A minibinder against a putative Tet-R family transcriptional regulator from Nocardia

The binder covered a surface of this Nocardia regulator where a helix and neighbouring loops formed a hydrophobic patch, bordered by glutamates and a few arginines. All structures and binding effects described here came from computation rather than measurement.

Target sequence: MPGRKAQAARNDGIILAAARAVFLADANAPIAAVAERAGVGISALYRRYPSKEVLLRTLCHEGLRRYNLEADAALEDPDGWQALVGFLERVVDADVHSLTVHLAGTFTPDESMLPDVLHAGEVNTELVRRARGTGKLRPDVTAEDLGLVLESCAAISMPDPARTAQLRRRVLAMLIAGLTVEGDLPGPPPAPGEFAWRWERR

Starting binder, 81 residues: GYLERAFATADAIIELYKEDKITDDELQDLLDQLIQAVLDTDDPDVTAEQRERAARRLSRRVAFMGVVHRGKRRKRREANN

This is the structural model for those sequences.
Amino acid sequence: MPGRKAQAARNDGIILAAARAVFLADANAPIAAVAERAGVGISALYRRYPSKEVLLRTLCHEGLRRYNLEADAALEDPDGWQALVGFLERVVDADVHSLTVHLAGTFTPDESMLPDVLHAGEVNTELVRRARGTGKLRPDVTAEDLGLVLESCAAISMPDPARTAQLRRRVLAMLIAGLTVEGDLPGPPPAPGEFAWRWERR
Amino acid sequence: GYLERAFATADAIIELYKEDKITDDELQDLLDQLIQAVLDTDDPDVTAEQRERAARRLSRRVAFMGVVHRGKRRKRREANN
């Protein structure tokens, strides 16, 4: 009996990992490509994820949960600056934001995602508030600017995944250094909710 | 308190929108009015930080629910064609 639950959980993880790889390479890929990569029968895949839309929504929602998990963990660091830096590094390393940048808009989002969307906004606000309290974060950066940092890193995509990870960390290092520099940033920061357009079905 | 009522007001606006009783433009106008009221409140139990955090949360809530509902309208139109 315990083995059945453990096998089901492994199968979900395998399917979602395969879906991530297939759809980040080609958002228009057929769901059959996911089944092939995951090593599962297509009928078994459809029993768990009745449509490509459900699979995409589940995949992106898991990315959002991972984001929130990393943010919640970062908030346990008593050093507000290191909490922010460590958070950004772990999110970039886990390649969490690529799902939002590349796959949001390929499905209709669902109201059930709202609590995690709102939580992400709250943890971004708290990470920036605590970092500002250290004196290291430039005063004109807002919680919404974290989206710009993460989108900038996620836009980098090389054919070699190892090289992609290296370049994303290189850009992140430049951006983190820029977060401590005095001066005036041009234009207003993104408005709260402005990145919701990503989820608009295209 | 004041902020709890502000969020209840946003939920009511969102429900009217989900029922198609107000347009996309009316949703945004009502949201803008609510956010301005929150930022301008003189309620002694609400700090400036709390006002700004509430305004951000209201904006995110309405923006995402707008996307969800527009997506549902699009699917209905596509199913009917």
């Amino acid at each position: 009996m315990p083995g059945r639950k453990a096998q089901a959980a492994r199968n979900d993880g395998i399917i979602l990992a395969a879906a991530r790889a297939v759809f980040l390479a080609d958002a228009n890929a057929p769901i059959a490509a996911v089944a092939e990569r995951a090593g599962v029968g297509i009928s078994a895949l459809y029993r768990r994820y009745p449509s490509k839309e459900v699979l995409l929504r589940t995949l992106c929602h898991e990315g959002l949960r991972r984001y929130n998990l990393e943010a919640d963990a970062a908030l346990e660091d008593p050093d507000g600056w290191q909490a922010l830096v460590g958070f950004l590094e772990r999110v970039v390393d886990a390649d969490v934001h690529s799902l939002t940048v590349h796959l949001a808009g390929t499905f209709t989002p669902d109201e059930s995602m709202l609590p995690d969307v709102l939580h992400a906004g709250e943890v971004n606000t708290e990470l920036v508030r605590r970092a500002r309290g250290t004196g290291k974060l430039r005063p004109d950066v807002t919680a919404e600017d974290l989206g710009l940092v993460l989108e900038s890193c996620a836009a980098i995509s090389m054919p070699d995944p190892a090289r992609t990870a290296q370049l994303r960390r290189r850009v992140l290092a430049m951006l983190i250094a820029g977060l401590t520099v005095e001066g005036d940033l041009p234009g207003p920061p993104p408005a709260p909710g402005e990145f919701a357009w990503r989820w608009e079905r295209r | 308190g004041y902020l709890e009522r502000a969020f209840a007001t946003a939920d009511a606006i969102i429900e009217l929108y989900k029922e198609d009783k107000i347009t996309d433009d009316e949703l945004q106008d009502l949201l803008d009015q609510l956010i301005q009221a929150v930022l301008d409140t003189d309620d002694p139990d609400v700090t400036a930080e709390q006002r700004e955090r509430a305004a951000r949360r209201l904006s995110r809530r309405v923006a995402f629910m707008g996307v969800v509902h527009r997506g549902k309208r699009r699917k209905r139109r596509e199913a009917n064609n």

The binder's third helix lay across the target's Pro109, Leu114, Val117, Leu118, Pro192 and Trp199. Each variant was built on, and compared with, the best design so far, called the template.

Variant 1. R70E replaced an arginine that formed a salt bridge with the target's Glu200. It seemed to diminish predicted affinity sharply. No reliable pose emerged, probably because an attractive pair had become a pair of repelling carboxylates.

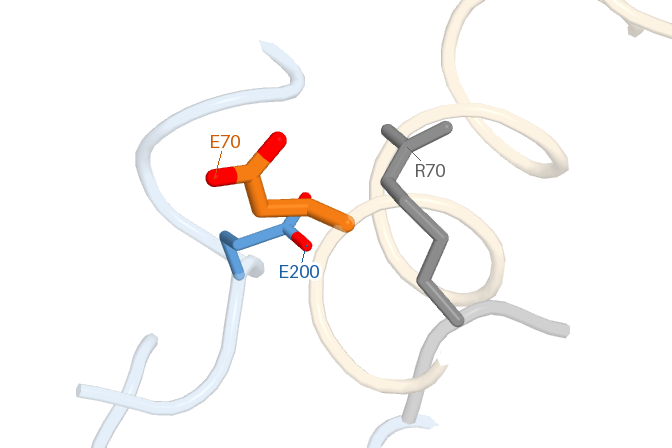
R70E overlaid on the template's pose near Glu200, with the old side chain gray, the new one orange and target residues blue. Each close-up shows one of several predicted models, with close polar atoms joined by dashes; the text counts only contacts that most of the models share.

Variant 2. R60A+F64I+V68R changed three positions. On the target, Arg60 had touched Gly121, Pro192, Thr125 and Glu144; Phe64 had covered Pro109, Met113, Leu114, Val117 and Trp199; and Val68 had met Pro109. In predicted binding, the variant was far inferior to the template. Its placement was uncertain, and although lost hydrophobic packing was a plausible cause, no single replacement could be blamed.

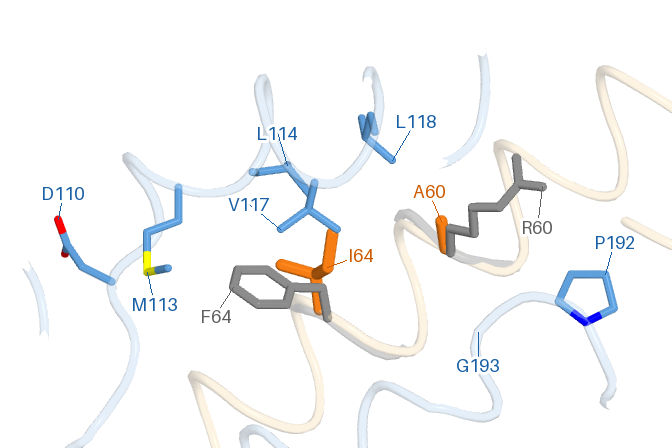
F64I and R60A overlaid on the template's pose near the target's Leu114, Val117 and Pro192.

Variant 3. The replacement V67I enlarged a side chain resting against the target's Pro109, Ala196, Trp199 and Glu200. The computed outcome was essentially no change. Isoleucine kept the same partners, suggesting room for an extra carbon but little reward for it.

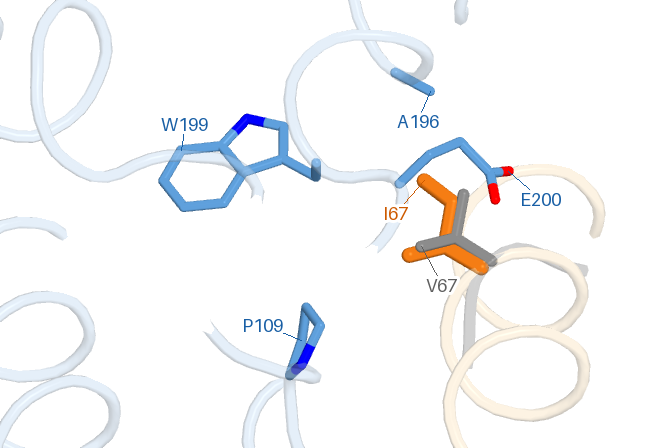
V67I beside the target's Pro109, Ala196, Trp199 and Glu200.

Variant 4. F64T put a small polar residue in place of the ring covering the target's Pro109, Met113, Leu114, Val117 and Trp199. It appeared to weaken modelled affinity greatly. The complex could not be placed with confidence; threonine was probably too short and polar to cover that patch.

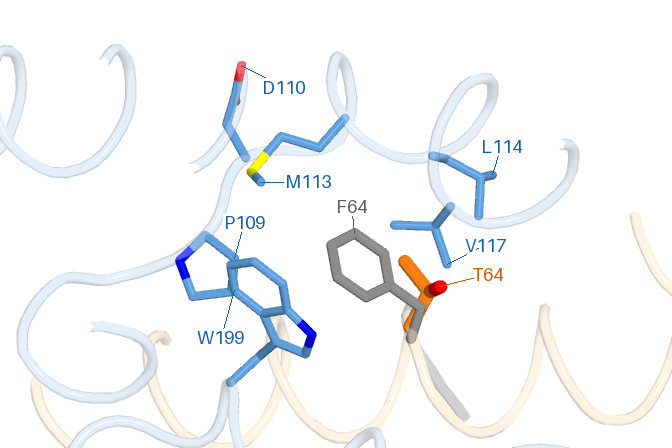
F64T overlaid on the template's pose near the target's Met113, Leu114, Val117 and Trp199.

Variant 5. In R53I+V68I+R70L, the outgoing Arg53 had paired with the target's Glu122 and Glu126, Val68 had touched its Pro109, and Arg70 had paired with its Glu200. The binder was predicted to fall far below the template. No dependable pose was found. Losing salt bridges at both ends of the patch may have been responsible, though the replacements were not separated.

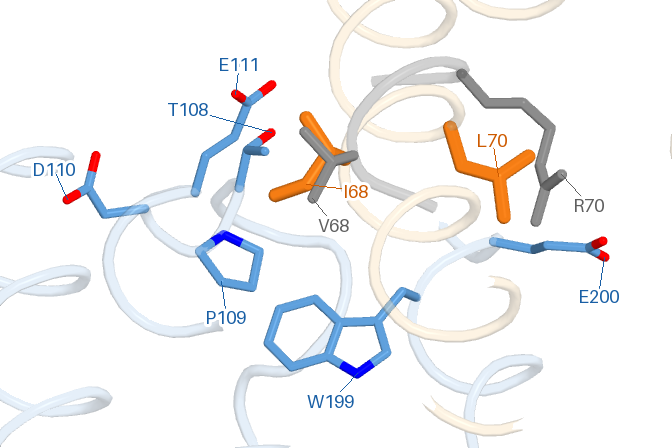
V68I and R70L near the target's Pro109, Glu111 and Glu200.

Variant 6. F64Y added a hydroxyl to the ring on the target's hydrophobic patch. Expected binding stayed about level. Tyrosine still contacted the target's Leu114, Val117 and Trp199 and hydrogen-bonded to its Asp110 backbone, perhaps offsetting lost packing against its Pro109 and Met113.

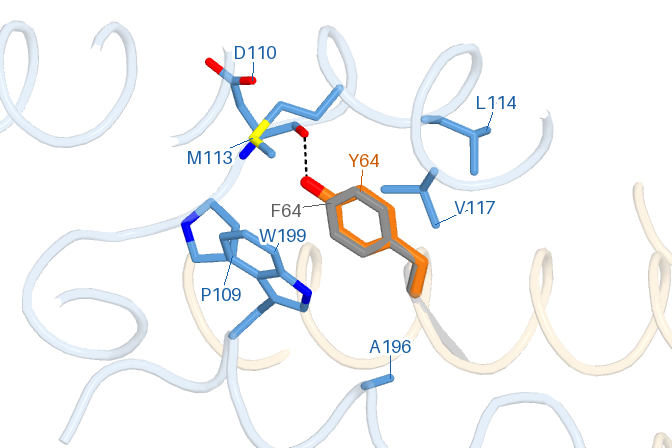
F64Y among the target's Asp110, Leu114, Val117 and Trp199.

Variant 7. R56A shortened an arginine that paired with the target's Glu144 and leaned on its Pro192. This seemed to enhance predicted affinity, and the variant became the template. Alanine kept the proline contact, while the binder's Arg61 shifted from the target's Leu118 to Leu114. The salt bridge may have been worth less than the cost of restraining a long, flexible side chain.

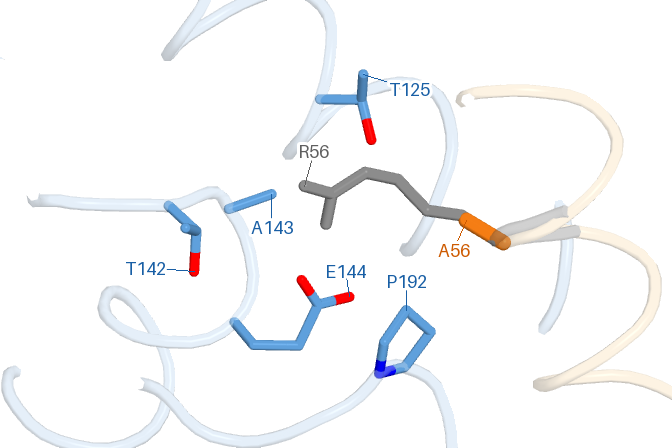
R56A near the target's Glu144 and Pro192.

Variant 8. V67P replaced the valine lying against the target's Pro109, Ala196, Trp199 and Glu200. The modelled binder was much poorer than the template and had no trustworthy pose. Proline lacks a backbone amide hydrogen and probably disrupted the binding helix.

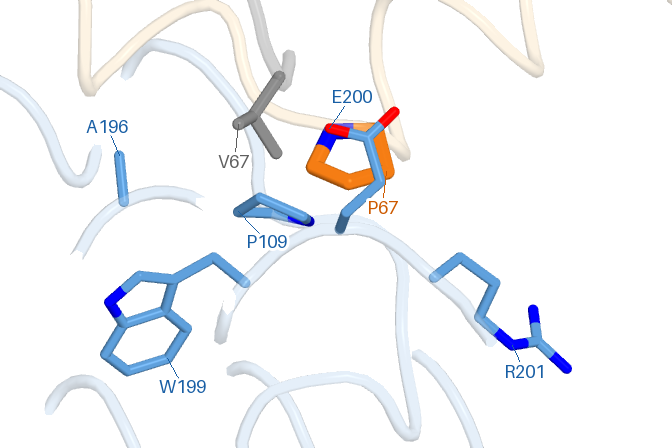
V67P overlaid on the template's pose near the target's Pro109, Ala196 and Trp199.

Variant 9. D32N neutralized an aspartate in the binder's second helix that had no stable contact with the target. The computed result was an improvement, and it was carried forward. Asparagine made no stable contact either, so contacts did not explain the gain. Less negative charge might have suited this acidic surface.

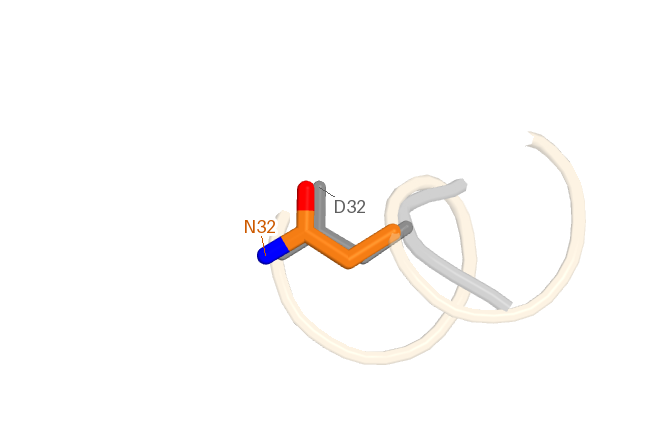
D32N, with no target residue close enough to be drawn.

Variant 10. V67P was applied to the updated template, where valine still touched the target's Pro109, Ala196, Trp199 and Glu200. Predicted affinity again dropped steeply. The pose was unreliable, consistent with proline distorting the helix in either background.

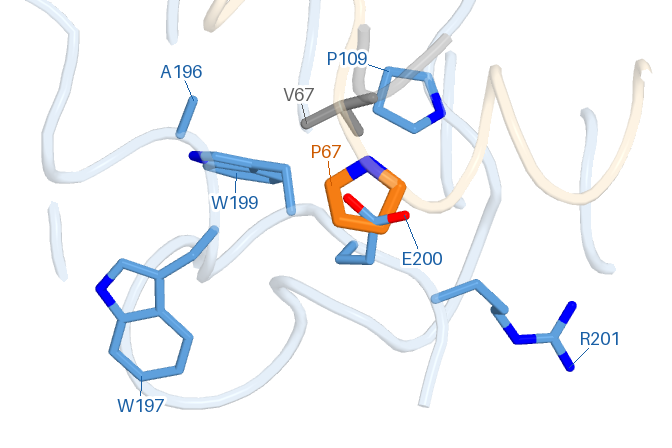
V67P overlaid on the template's pose near the target's Ala196, Trp197 and Trp199.

Variant 11. R61M+F64L+V67N altered the middle of the interface. On the target, Arg61 had touched Leu114, Phe64 had spanned Pro109, Met113, Leu114 and Val117, and Val67 had lain between Pro109 and Trp199. Predicted binding was far inferior to the template's. Met61 added the target's Leu118, but Leu64 lost its Val117, and Asn67 gave up its Pro109 and Glu200 while hydrogen-bonding to its Ala196 backbone. Thinner hydrophobic coverage probably outweighed the additions.

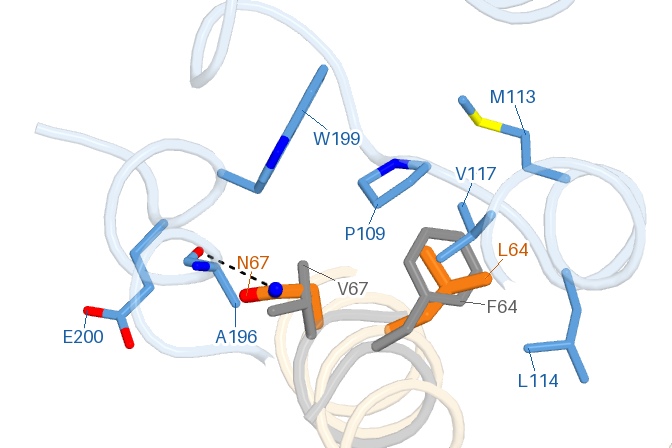
F64L and V67N near the target's Pro109, Val117, Ala196 and Trp199.

Variant 12. D29A+R60I+R61E came next. Asp29 had no lasting target contact, Arg60 had met the target's Gly121, Pro192 and Glu144, and Arg61 its Leu114. Computed binding improved, and all three replacements entered the template. Ile60 lay against the target's Leu118 and Pro192, Glu61 still touched its Leu114, and Ala29 made no stable contact. Salt bridges to the target's Glu144 and, from the binder's Arg57, to its Glu122 disappeared. Nonpolar packing by isoleucine may have compensated, but its share was not isolated.

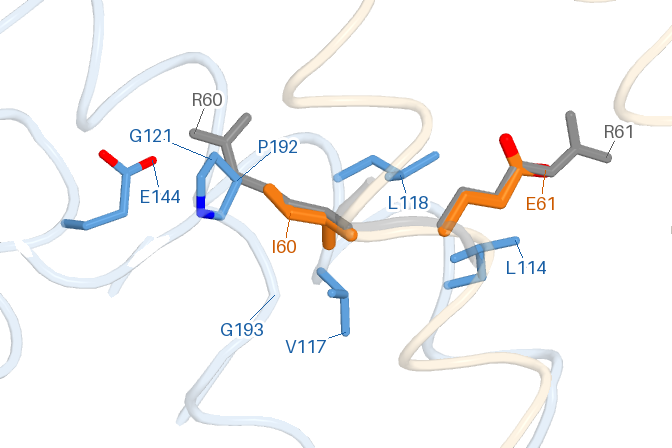
R60I and R61E near the target's Leu114, Leu118 and Pro192.

Variant 13. E49R+A63M+F64L replaced a glutamate that grazed the target's Arg129, an alanine against its Gly193 and the ring on its hydrophobic patch. The combination appeared to reduce modelled affinity severely. Arg49 took over the target's Glu126 from the binder's Arg53 but sat near the target's like-charged Arg129. Met63 added the target's Ala196, while Leu64 lost its Pro109 and Met113. Reduced patch coverage and charge repulsion were both plausible causes.

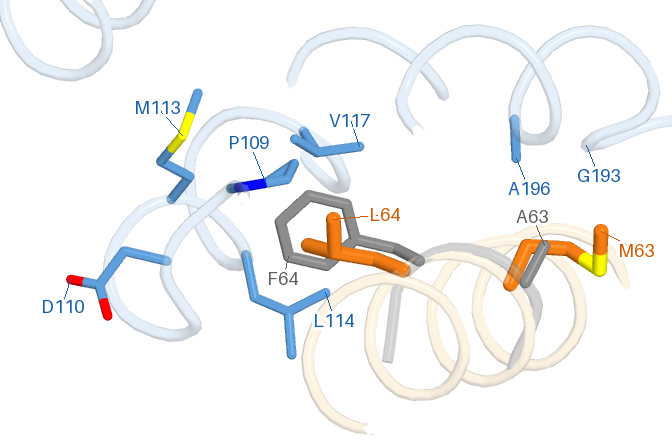
F64L and A63M near the target's Leu114, Val117, Gly193 and Ala196.

Variant 14. S59N enlarged a serine resting on the target's Pro192. In expected binding, the variant was on par with the template. Asparagine kept that contact and added none, suggesting that either small polar residue sufficed.

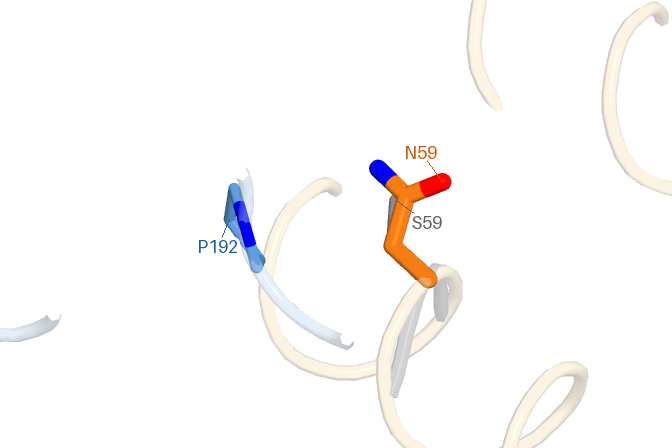
S59N beside the target's Pro192.

Variant 15. R53Q+V67L+K72F was tried. On the target, Arg53 had touched Thr125 and paired with Glu126 near Arg129, Val67 had met Pro109, Ala196, Trp199 and Glu200, and Lys72 had brushed Thr108. The predicted outcome was a decline. Gln53 only skimmed the target's Thr125, Leu67 lost its Ala196, and Phe72 found no regular partner. The missing Glu126 salt bridge may have contributed, despite a new one between the binder's Glu49 and the target's Arg129.

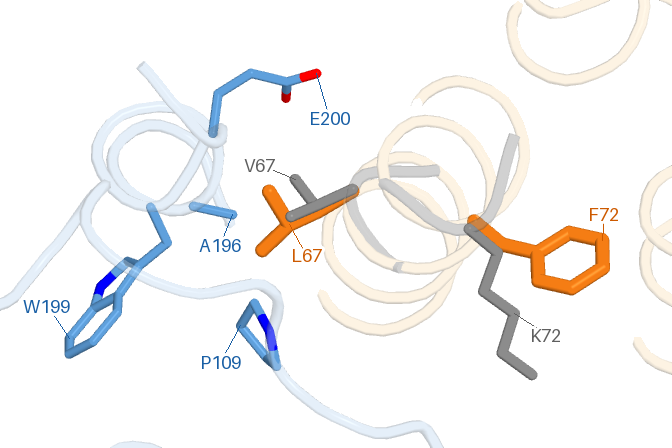
V67L and K72F, with the target's Pro109, Ala196, Trp199 and Glu200.

Variant 16. R53S+M65K+V67I replaced the arginine paired with the target's Glu126, a methionine against its Glu111 and Leu114, and the valine beside its Trp199. This seemed to lower computed affinity. Ser53 had no stable partner, Lys65 kept only the target's Leu114, and Ile67 preserved valine's contacts. Since V67I alone had been neutral in an earlier template, the other replacements were likelier causes.

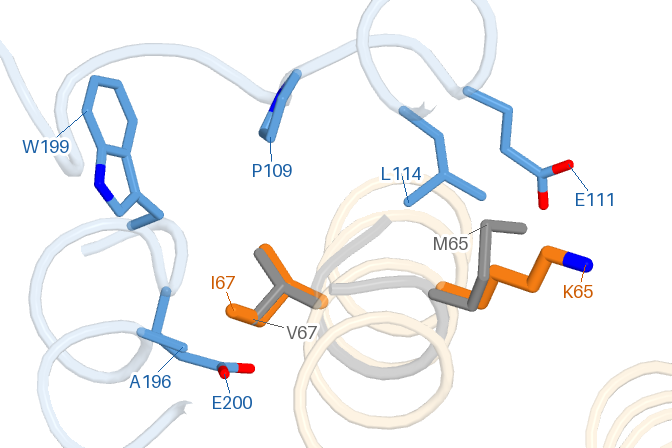
V67I and M65K near the target's Glu111, Leu114 and Trp199.

Variant 17. R73Q removed a charge from a third-helix position with no persistent target contact. The binder was predicted to match the template, which was retained. Glutamine also stayed clear of the target, which probably explained the tolerance.

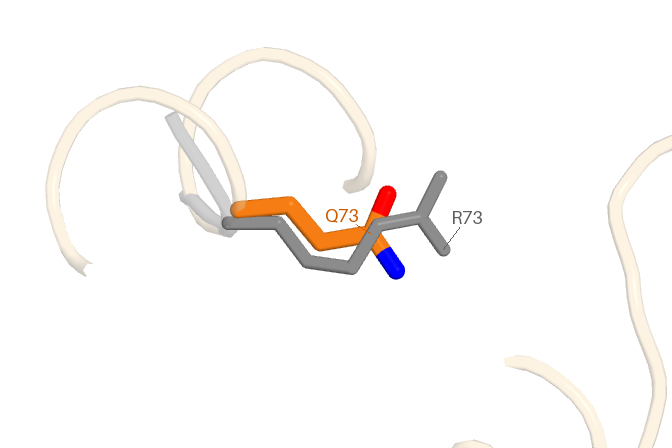
R73Q, with no target residue near enough to be drawn.

The best design was variant 12, carrying D29A+D32N+R56A+R60I+R61E. It had a confidently modelled interface and was predicted to bind far better than the starting binder.

Final sequence: GYLERAFATADAIIELYKEDKITDDELQALLNQLIQAVLDTDDPDVTAEQRERAAARLSIEVAFMGVVHRGKRRKRREANN

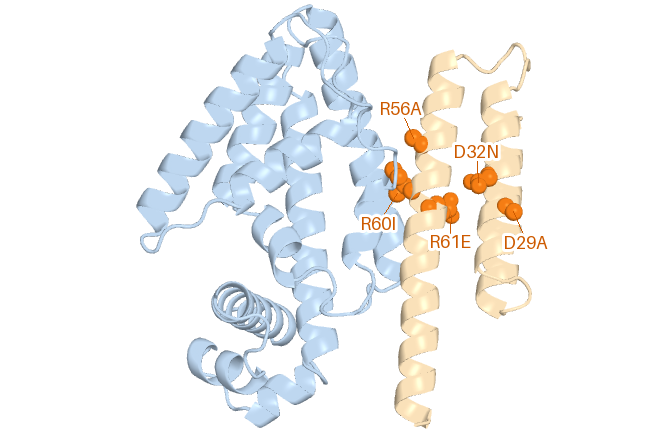
The final complex, with the target pale blue, the binder pale orange and side chains that differ from the start as orange spheres.

Overall, the predictions favored an unbroken helix with a hydrophobic centre and charged flanks. Binder position 64 needed an aromatic ring, phenylalanine or tyrosine, over the target's Leu114 and Val117, and position 67 suited valine or isoleucine against its Pro109 and Trp199. Near the target's Pro192, alanine was preferred to arginine at binder position 56, and isoleucine at 60 belonged to a favorable combination, so salt bridges to the target's Glu144 appeared dispensable. The predictions supported keeping the binder's Arg70 opposite the target's Glu200 and, less certainly, its Arg53 opposite the target's Glu126. They argued against proline at binder position 67, a small or aliphatic residue at 64, and negative charge at 70.